Designing a nanobody against the copper chaperone CopZ

How do you grip a surface made largely of carboxylates, amides and bare backbone? That is the problem at this site on CopZ, a copper chaperone from Bacillota. A helix runs into a loop, with acidic side chains interspersed among alanines and glycines. Water already suits the polar groups, so a binder has to compensate for any that it covers.

Target sequence: MKETTIKVQGMTCQHCVKAVSGALIKLPGVKDAQVNLEKGEVTVSYHDGLVNVQAMKDAIEGQGYDLG

Starting nanobody (VHH): QVQLQESGGGLVQAGGSLRLSCAASGRIDEYKLVGWYRQAPGKEREFVATIFGEYYTIYADSVKGRFTISRDNAKNTVYLQMNSLKPEDTAVYYCAAGRRRRGVSDRRGEYLYDYWGQGTQVTVSS

Co-folded model of the target and the binder:
């Protein structure tokens, strides 16, 4: 079980939170995704044998948000 | 700019498999969004599958569990593995590529794809 924090630009409301967390939770191997709107970050708990960080980044960008 | 050419179509019996390839003339890795559409005679072109980046995939409900999209940027190629084929899968299959668009989460709209291949025929006999 690993944890990573990804910076996400453009999250300004709870709809953004649901879009990002929902996309991440659907990835096989992701256990939890907690968005901090104030910091513009998402913290993901995951099994590193089932999912990698690039898949998480692709999912976030696929929802229309920039990283970093 | 990129030019796209599909291959791998043909005639196959129901229950069979085909793998479609989409070769790009330019660098396909500059296009985050690559997808497959299909069009049966007399029908509108419909979404089949898309891949955003390397790992984020979306499938039409009618093909989930049977089709797999993948990409190989080093070979400049995108694939559609089609298993458990049915007669209703008969169509011309088109590869399409587009750039990432900020603020847009729907990956199924044809308007997102700037470049389209000429199509390859897939015919599934009963």
């Amino acid at each position: 079980m690993k944890e990573t924090t990804i910076k996400v630009q453009g999250m300004t409301c709870q709809h953004c939170v649901k879009a990002v967390s929902g996309a991440l939770i659907k990835l096989p191997g992701v256990k939890d995704a907690q968005v901090n709107l104030e910091k513009g970050e998402v913290t993901v708990s995951y099994h590193d044998g089932l999912v990698n960080v690039q898949a998480m980044k692709d999912a976030i960008e696929g929802q229309g948000y920039d990283l970093g | 700019q990129v030019q796209l050419q599909e291959s791998g179509g043909g005639l196959v019996q129901a229950g069979g498999s085909l793998r479609l390839s989409c070769a790009a003339s330019g660098r396909i890795d500059e296009y985050k969004l690559v997808g497959w559409y299909r069009q049966a005679p007399g029908k509108e072109r419909e979404f089949v599958a898309t891949i955003f980046g390397e790992y984020y995939t979306i499938y039409a409900d009618s093909v989930k569990g049977r089709f797999t999209i993948s990409r190989d940027n080093a070979k400049n190629t995108v694939y559609l593995q089609m298993n458990s084929l049915k007669p209703e899968d008969t169509a011309v299959y088109y590869c399409a590529a587009g750039r990432r668009r900020r603020g847009v989460s729907d990956r199924r709209g044809e308007y997102l794809y700037d470049y389209w291949g000429q199509g390859t025929q897939v015919t599934v006999s009963s």

All structures here are computed, as is every verdict on whether a substitution strengthens, weakens or maintains binding; nothing is measured. Residues are numbered sequentially along each chain, not by an antibody scheme.

In the starting model, the nanobody's CDR2 covers the helix. Phe52 lies against target Glu61 and Gly62, and Tyr55 against target Gln54 and Ala55, while the backbones of Glu54 and Tyr55 hydrogen-bond to target Asp58. Tyr56 covers target Asp58, Ala59 and Gly62 and hydrogen-bonds to Gln63.

From CDR3, Arg100 and Arg102 form salt bridges with target Asp66, and Ser105 rests against target Gln63. Arg100, Gly103 and Arg107 hydrogen-bond to the target backbone at Tyr65, Gly64 and Gly62, respectively. This design is the first running best, and each variant is built from, and compared with, the running best of the moment.

1. Phe52 to Leu with Leu112 to Arg leaves predicted affinity about level. Leucine keeps the contact with target Glu61 but not Gly62, and binder Arg107 also leaves that glycine. Meanwhile, binder Tyr55 gains a hydrogen bond to target Asn52 and contact with Asp58, so gains may offset losses. Position 112 has no lasting contact either way. The starting design stays.

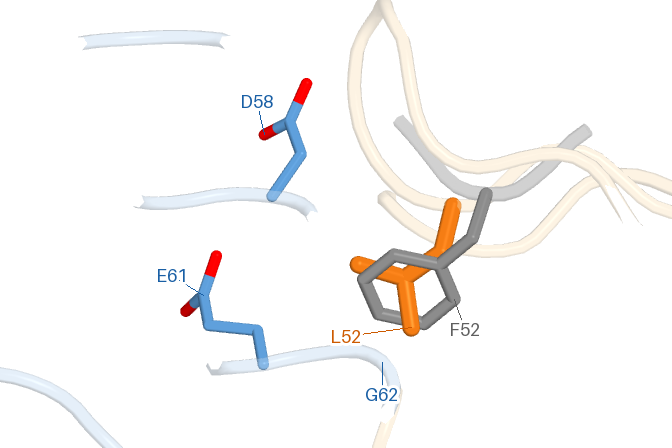
Phe52 to Leu, with the old side chain gray, the new one orange, and target Asp58, Glu61 and Gly62 blue. In every panel, a dashed line is a polar contact in that particular model; the description keeps to bonds found in a majority of the models.

2. Gly53 to Ile with Arg100 to Gly scores below the running best. The variant cannot be placed reliably on CopZ, so only the old contacts offer clues. Glycine cannot replace arginine's salt bridge to target Asp66, and isoleucine adds bulk where Gly53 grazes target Asp58. Either could be responsible.

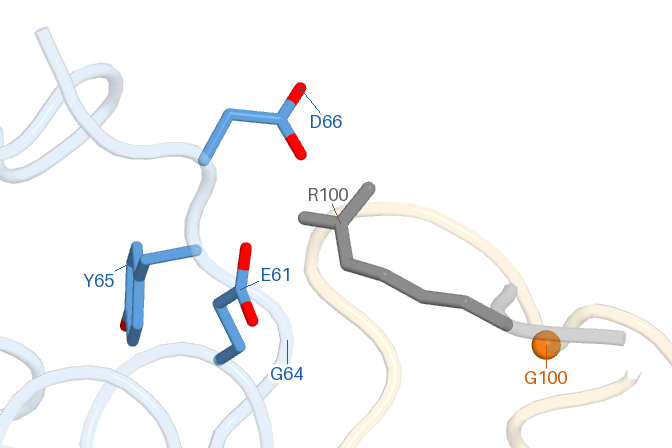
Arg100 to Gly beside target Glu61, Gly64, Tyr65 and Asp66.

3. Phe52 to Leu, Arg100 to Tyr and Ser105 to Thr together are predicted to be harmful. No trustworthy complex emerges. The substitutions remove a positive charge beside target Asp66 and reshape side chains facing target Glu61, Gly62 and Gln63, but the result speaks only to the combination.

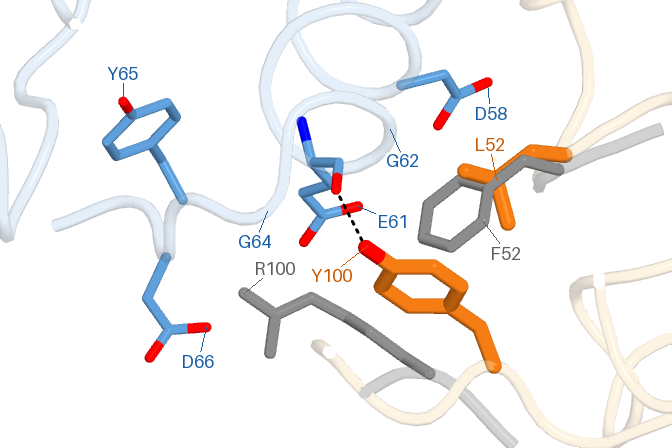
Arg100 to Tyr and Phe52 to Leu, with target residues including Asp58, Glu61 and Asp66.

4. Ser105 to Gly, Asp106 to Ser and Arg107 to Tyr are predicted to be harmless, though they are not carried forward. Tyrosine reproduces arginine's contact and hydrogen bond with the backbone of target Gly62, suggesting that this job needs no positive charge. Gly105 gives up the contact with target Gln63, and position 106 stays out of steady contact.

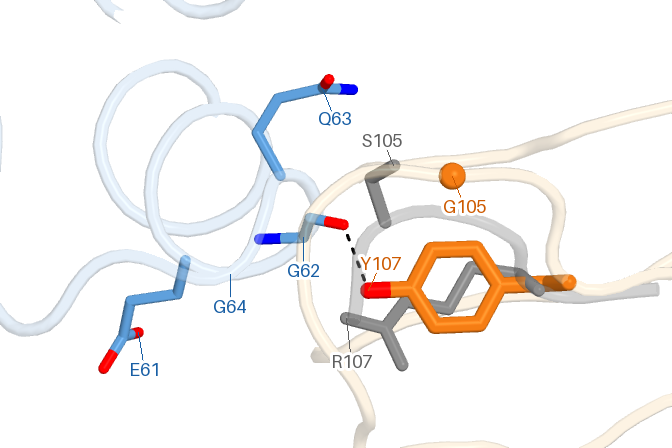
Arg107 to Tyr and Ser105 to Gly alongside target Glu61 through Gly64.

5. With Glu54 to Gln, Arg100 to Tyr and Arg107 to Tyr, predicted affinity rises, and all three enter the running best. Tyr100 trades the salt bridge and the bond to target Tyr65 for a broad contact across target Glu61, Gly64 and Asp66. It hydrogen-bonds to the backbones of the latter two and to the Asp66 side chain. Tyr107 holds target Gly62, and binder Tyr55 picks up target Asn52. Binder Gln54 keeps the backbone bond to target Asp58 while shedding a negative charge, which plausibly eases repulsion. The credit cannot be divided among the three.

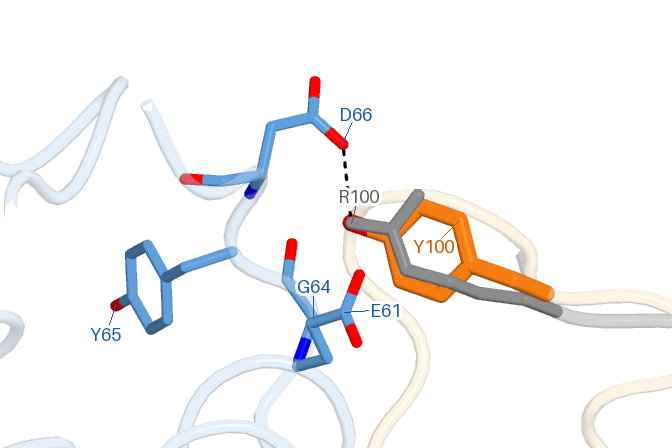
Arg100 to Tyr facing target Glu61, Gly64, Tyr65 and Asp66.

6. Phe52 to Asn, Gly103 to Gln and Tyr107 to His make a far poorer predicted binder, with no dependable docking arrangement. Small, polar asparagine probably cannot cover target Asp58, Glu61 and Gly62 as the phenyl ring now does, and histidine may fall short of the Gly62 backbone. Glutamine also restricts a flexible point where the binder's main chain pairs with target Gly64.

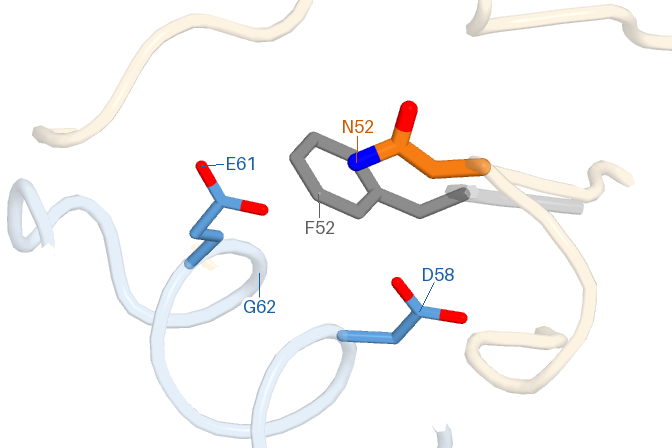
Phe52 to Asn near target Asp58, Glu61 and Gly62, with the variant superimposed on the earlier design's pose.

7. Tyr100 to Arg with Ser105 to Gly is expected to hurt. Arginine restores the salt bridge to target Asp66, and CDR3 finds new hydrogen bonds to the target backbone. However, Gly105 only brushes target Gln63, binder Lys32 loses a salt bridge to target Glu61, and binder Tyr55 lets go of target Asn52. Local gains seem to be outweighed by losses across the interface.

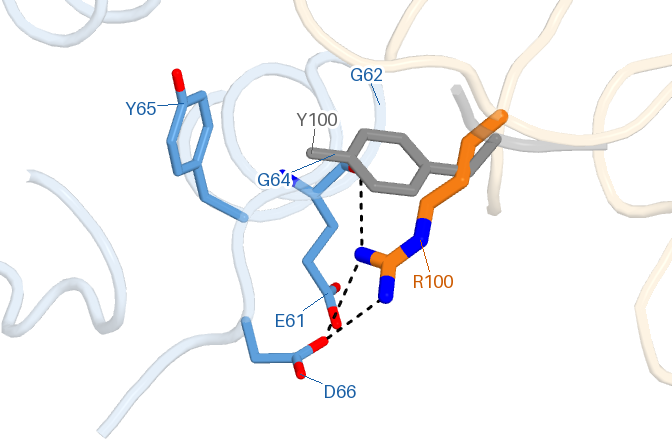
Tyr100 to Arg near target Glu61, Gly62, Gly64 and Asp66, with the old binder superimposed on the new pose.

8. After Phe52 to Tyr, Arg102 to Ser and Gly103 to Gln, predicted affinity falls. Tyr52 adds a hydrogen bond to target Glu61 but no longer lies against Asp58 or Gly62. Ser102 reduces the salt bridge with target Asp66 to a hydrogen bond. Gln103 preserves the main-chain pairing, yet binder Tyr100 loses its bonds to the target backbone at Gly64 and Asp66. A looser hold on the target loop is a reasonable explanation.

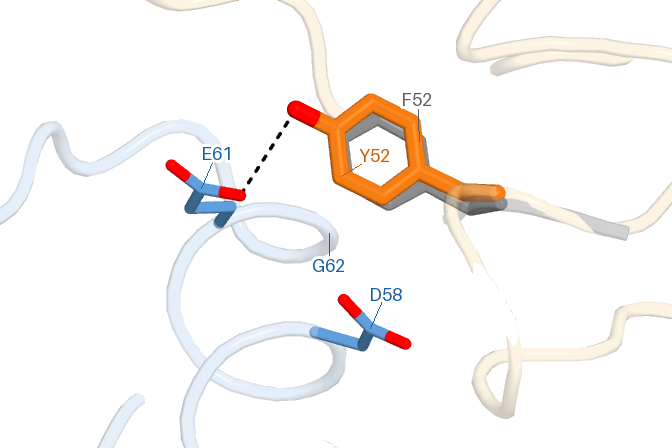
Phe52 to Tyr beside target Asp58, Glu61 and Gly62.

9. Phe52 to Leu, Tyr100 to Arg and Ser105 to Pro score about even with the running best, which stays in place. Leu52 touches only target Glu61, and Arg100 exchanges tyrosine's hydrogen bonds for a salt bridge to target Asp66. Binder Arg102 settles against that aspartate, while Tyr107 gains a bond to the backbone of target Glu61. Proline keeps the contact with target Gln63, so that contact apparently needs no hydroxyl.

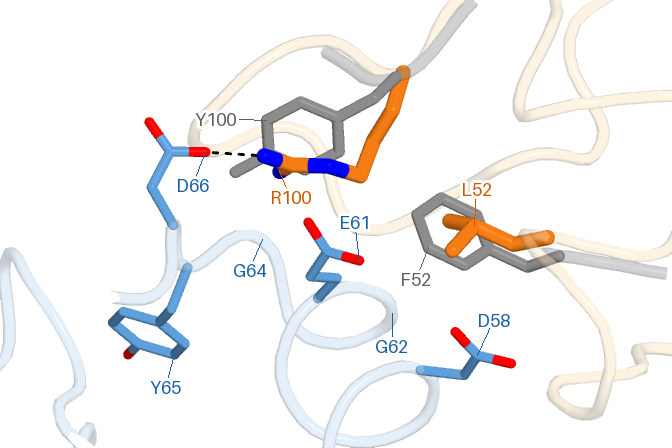
Tyr100 to Arg and Phe52 to Leu, with target residues including Glu61, Gly64 and Asp66.

10. Phe52 to Leu with Tyr100 to Lys gives a better predicted binder and becomes the running best. Lys100 lies along target Glu61, bonds to the Tyr65 backbone and forms a salt bridge with Asp66, a natural fit for a long chain with a positive tip. Binder Leu52, Arg102 and Tyr107 behave as in variant 9. Those two variants differ at both 100 and 105, so lysine's own contribution is not isolated.

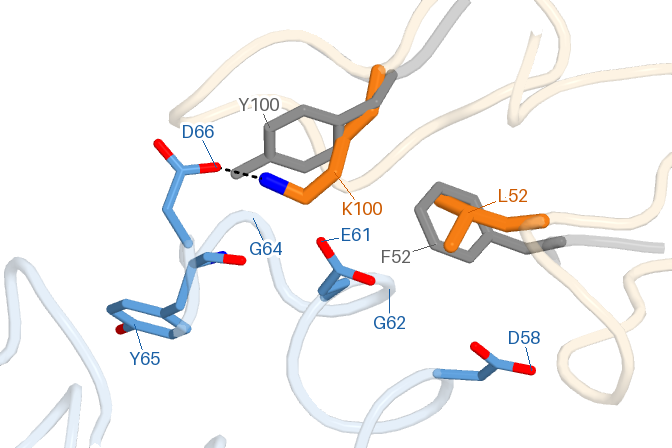
Tyr100 to Lys and Phe52 to Leu, with target residues including Glu61, Tyr65 and Asp66.

11. Tyr56 to Trp, Lys100 to Tyr and Tyr107 to Phe score far below the running best. Trp56 and Phe107 cover the same target residues as before, but the first loses the hydrogen bond to Gln63 and the second those to the Glu61 and Gly62 backbone. Tyr100 gives up the salt bridge to target Asp66. Since Tyr100 is acceptable in variant 5, suspicion falls on the missing hydroxyls: covering polar groups without bonding to them is usually costly.

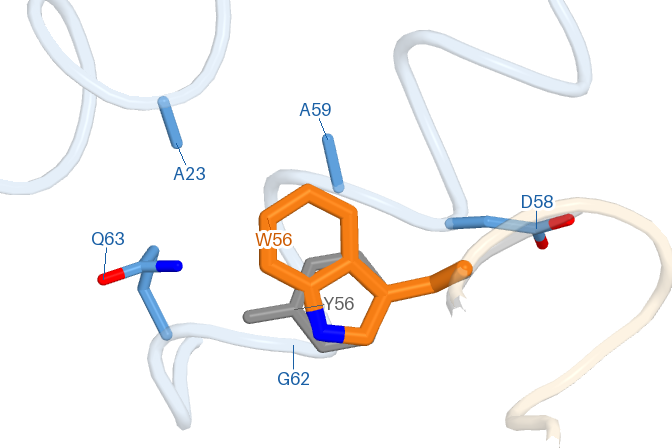
Tyr56 to Trp among target Ala23, Asp58, Ala59, Gly62 and Gln63.

12. Lys100 to Arg, Ser105 to Thr and Asp106 to Asn are predicted to be helpful, and all pass into the running best. Arginine's broad guanidinium group now bridges to both target Glu61 and Asp66, although lysine's bond to Tyr65 disappears, as does the one from binder Tyr107 to the Glu61 backbone. Thr105 maintains contact with target Gln63. Asn106 has no steady partner, but removing a negative charge may help at a distance against this acidic patch.

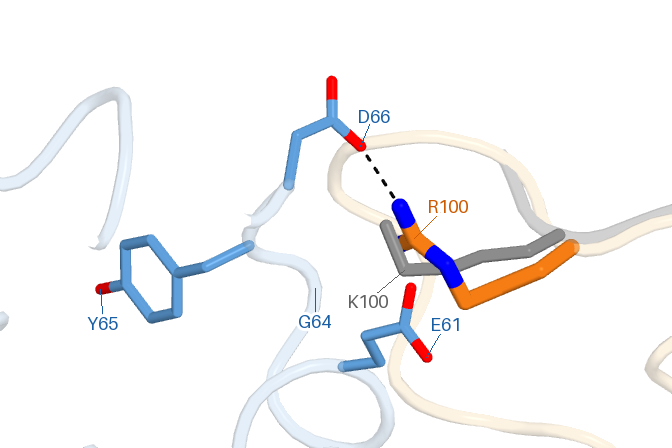
Lys100 to Arg beside target Glu61, Gly64, Tyr65 and Asp66.

13. With Gly53 to Ile, Tyr55 to Asn and Tyr107 to Ser, predicted affinity falls sharply. The binding geometry becomes uncertain, but two rings are plainly gone: one spanning target Asn52, Gln54 and Ala55, the other over target Gly62. Short polar replacements probably lack the necessary reach and surface, and isoleucine may crowd target Asp58.

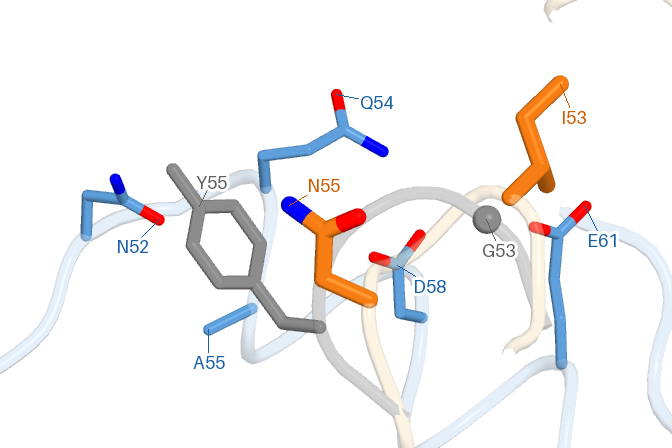
Tyr55 to Asn and Gly53 to Ile near target Asn52, Gln54, Ala55 and Asp58, with the variant superimposed on the earlier design's pose.

14. Val34 to Met, Thr105 to Gly and Tyr111 to Ser are expected to hurt badly. Gly105 loses target Gln63 and only skims Gly62, while binder Tyr107 regains its bond to the backbone of target Glu61. These contacts do not explain so large a drop, especially as variant 4 tolerates Gly105. Positions 34 and 111 have no steady hold on CopZ, but they might support the nanobody's own loops.

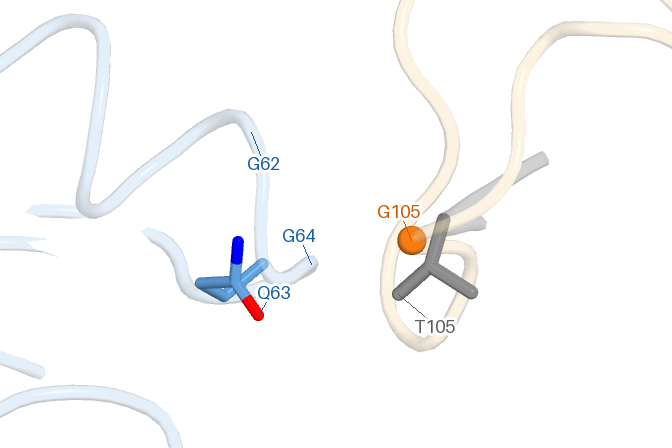
Thr105 to Gly next to target Gly62, Gln63 and Gly64.

15. Gly103 to Asp, Val104 to Thr and Thr105 to Ser yield a much poorer predicted binder. Again the contacts say little: Asp103 keeps the main-chain bond to target Gly64, Thr104 remains at the fringe, and Ser105 still meets target Gln63. Possible causes include the added negative charge and strain from replacing glycine.

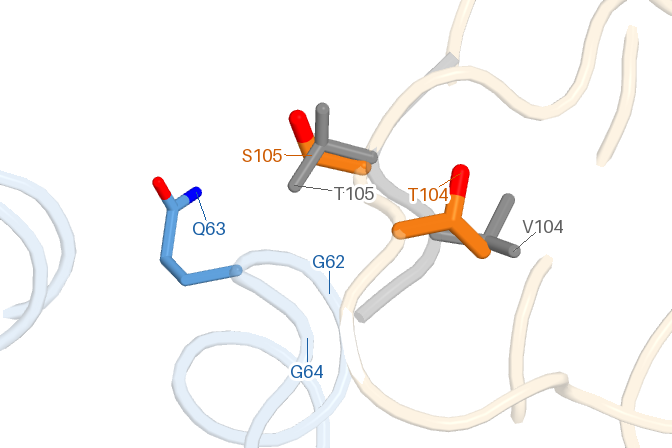
Thr105 to Ser and Val104 to Thr alongside target Gly62, Gln63 and Gly64.

16. Gly53 to Asp, Gln54 to Met and Tyr107 to Arg are predicted to be very harmful, and the model settles on no reliable complex. Arg107 engages target Gly62 in the starting design, and binder position 54 bonds through its backbone, which methionine retains. That makes Asp53, a new carboxylate beside target Asp58, the likeliest cause, though it is not tested alone.

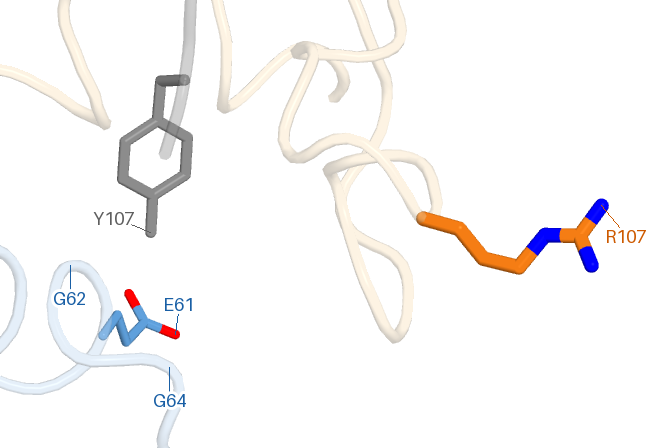
Tyr107 to Arg near target Glu61, Gly62 and Gly64, with the variant superimposed on the earlier design's pose.

17. Leu52 to Phe, Tyr55 to Thr and Arg102 to Pro score far below the running best, and the new contacts cannot be assigned with confidence. Phe52 serves in earlier running bests, so the other substitutions look more suspect. Threonine removes the ring over target Asn52, Gln54 and Ala55. Proline removes a salt bridge to target Asp66 and a hydrogen bond to target Gln9, and it may distort CDR3.

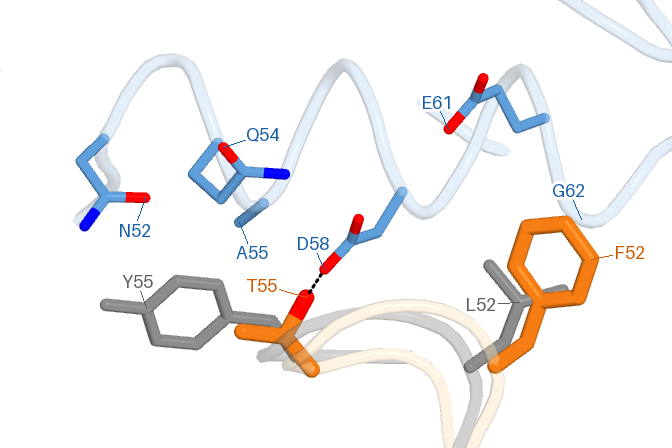
Tyr55 to Thr and Leu52 to Phe, with target residues including Asn52, Gln54, Ala55 and Glu61.

The overall best is variant 12, a far better predicted binder than the starting design, with an interface modelled at moderate confidence. Its net substitutions are Phe52 to Leu, Glu54 to Gln, Ser105 to Thr, Asp106 to Asn and Arg107 to Tyr. Position 100 returns to arginine by way of tyrosine and lysine.

Final sequence: QVQLQESGGGLVQAGGSLRLSCAASGRIDEYKLVGWYRQAPGKEREFVATILGQYYTIYADSVKGRFTISRDNAKNTVYLQMNSLKPEDTAVYYCAAGRRRRGVTNYRGEYLYDYWGQGTQVTVSS

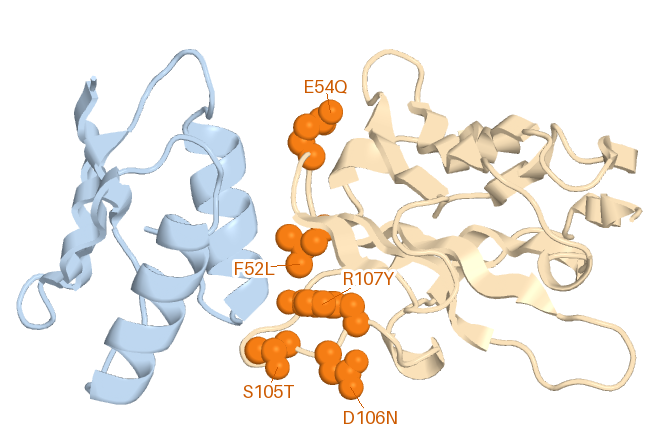
The final complex, with CopZ pale blue, the nanobody pale orange, and side chains that differ from the start as orange spheres.

So what does CopZ want here? Every variant combines substitutions, so preferences at single positions are inferences. Around target Glu61 and Asp66, the predictions favor long, positive side chains, supplied by binder Lys32, Arg100 and Arg102. Position 100 also accepts lysine or tyrosine, depending on the accompanying substitutions.

Along the helix, they favor rings that can also hydrogen-bond: Tyr55 reaching target Asn52, Tyr56 reaching target Gln63, and Tyr107 reaching the backbone of target Gly62, where arginine can also serve. Binder position 52 suits leucine or phenylalanine against target Glu61, and position 105 suits a compact side chain such as threonine against target Gln63. The main-chain bonds from binder positions 54 and 55 to target Asp58, and from Gly103 to target Gly64, are worth preserving.

The predictions also favor neutral amides over acids at binder positions 54 and 106. They disfavor every variant that replaces Gly53 or Gly103, shrinks Tyr55, removes Arg102, or strips the hydroxyls from positions 56 and 107. Avoid adding negative charge near this site, and be cautious with binder Val34 and Tyr111, even though neither steadily touches the target.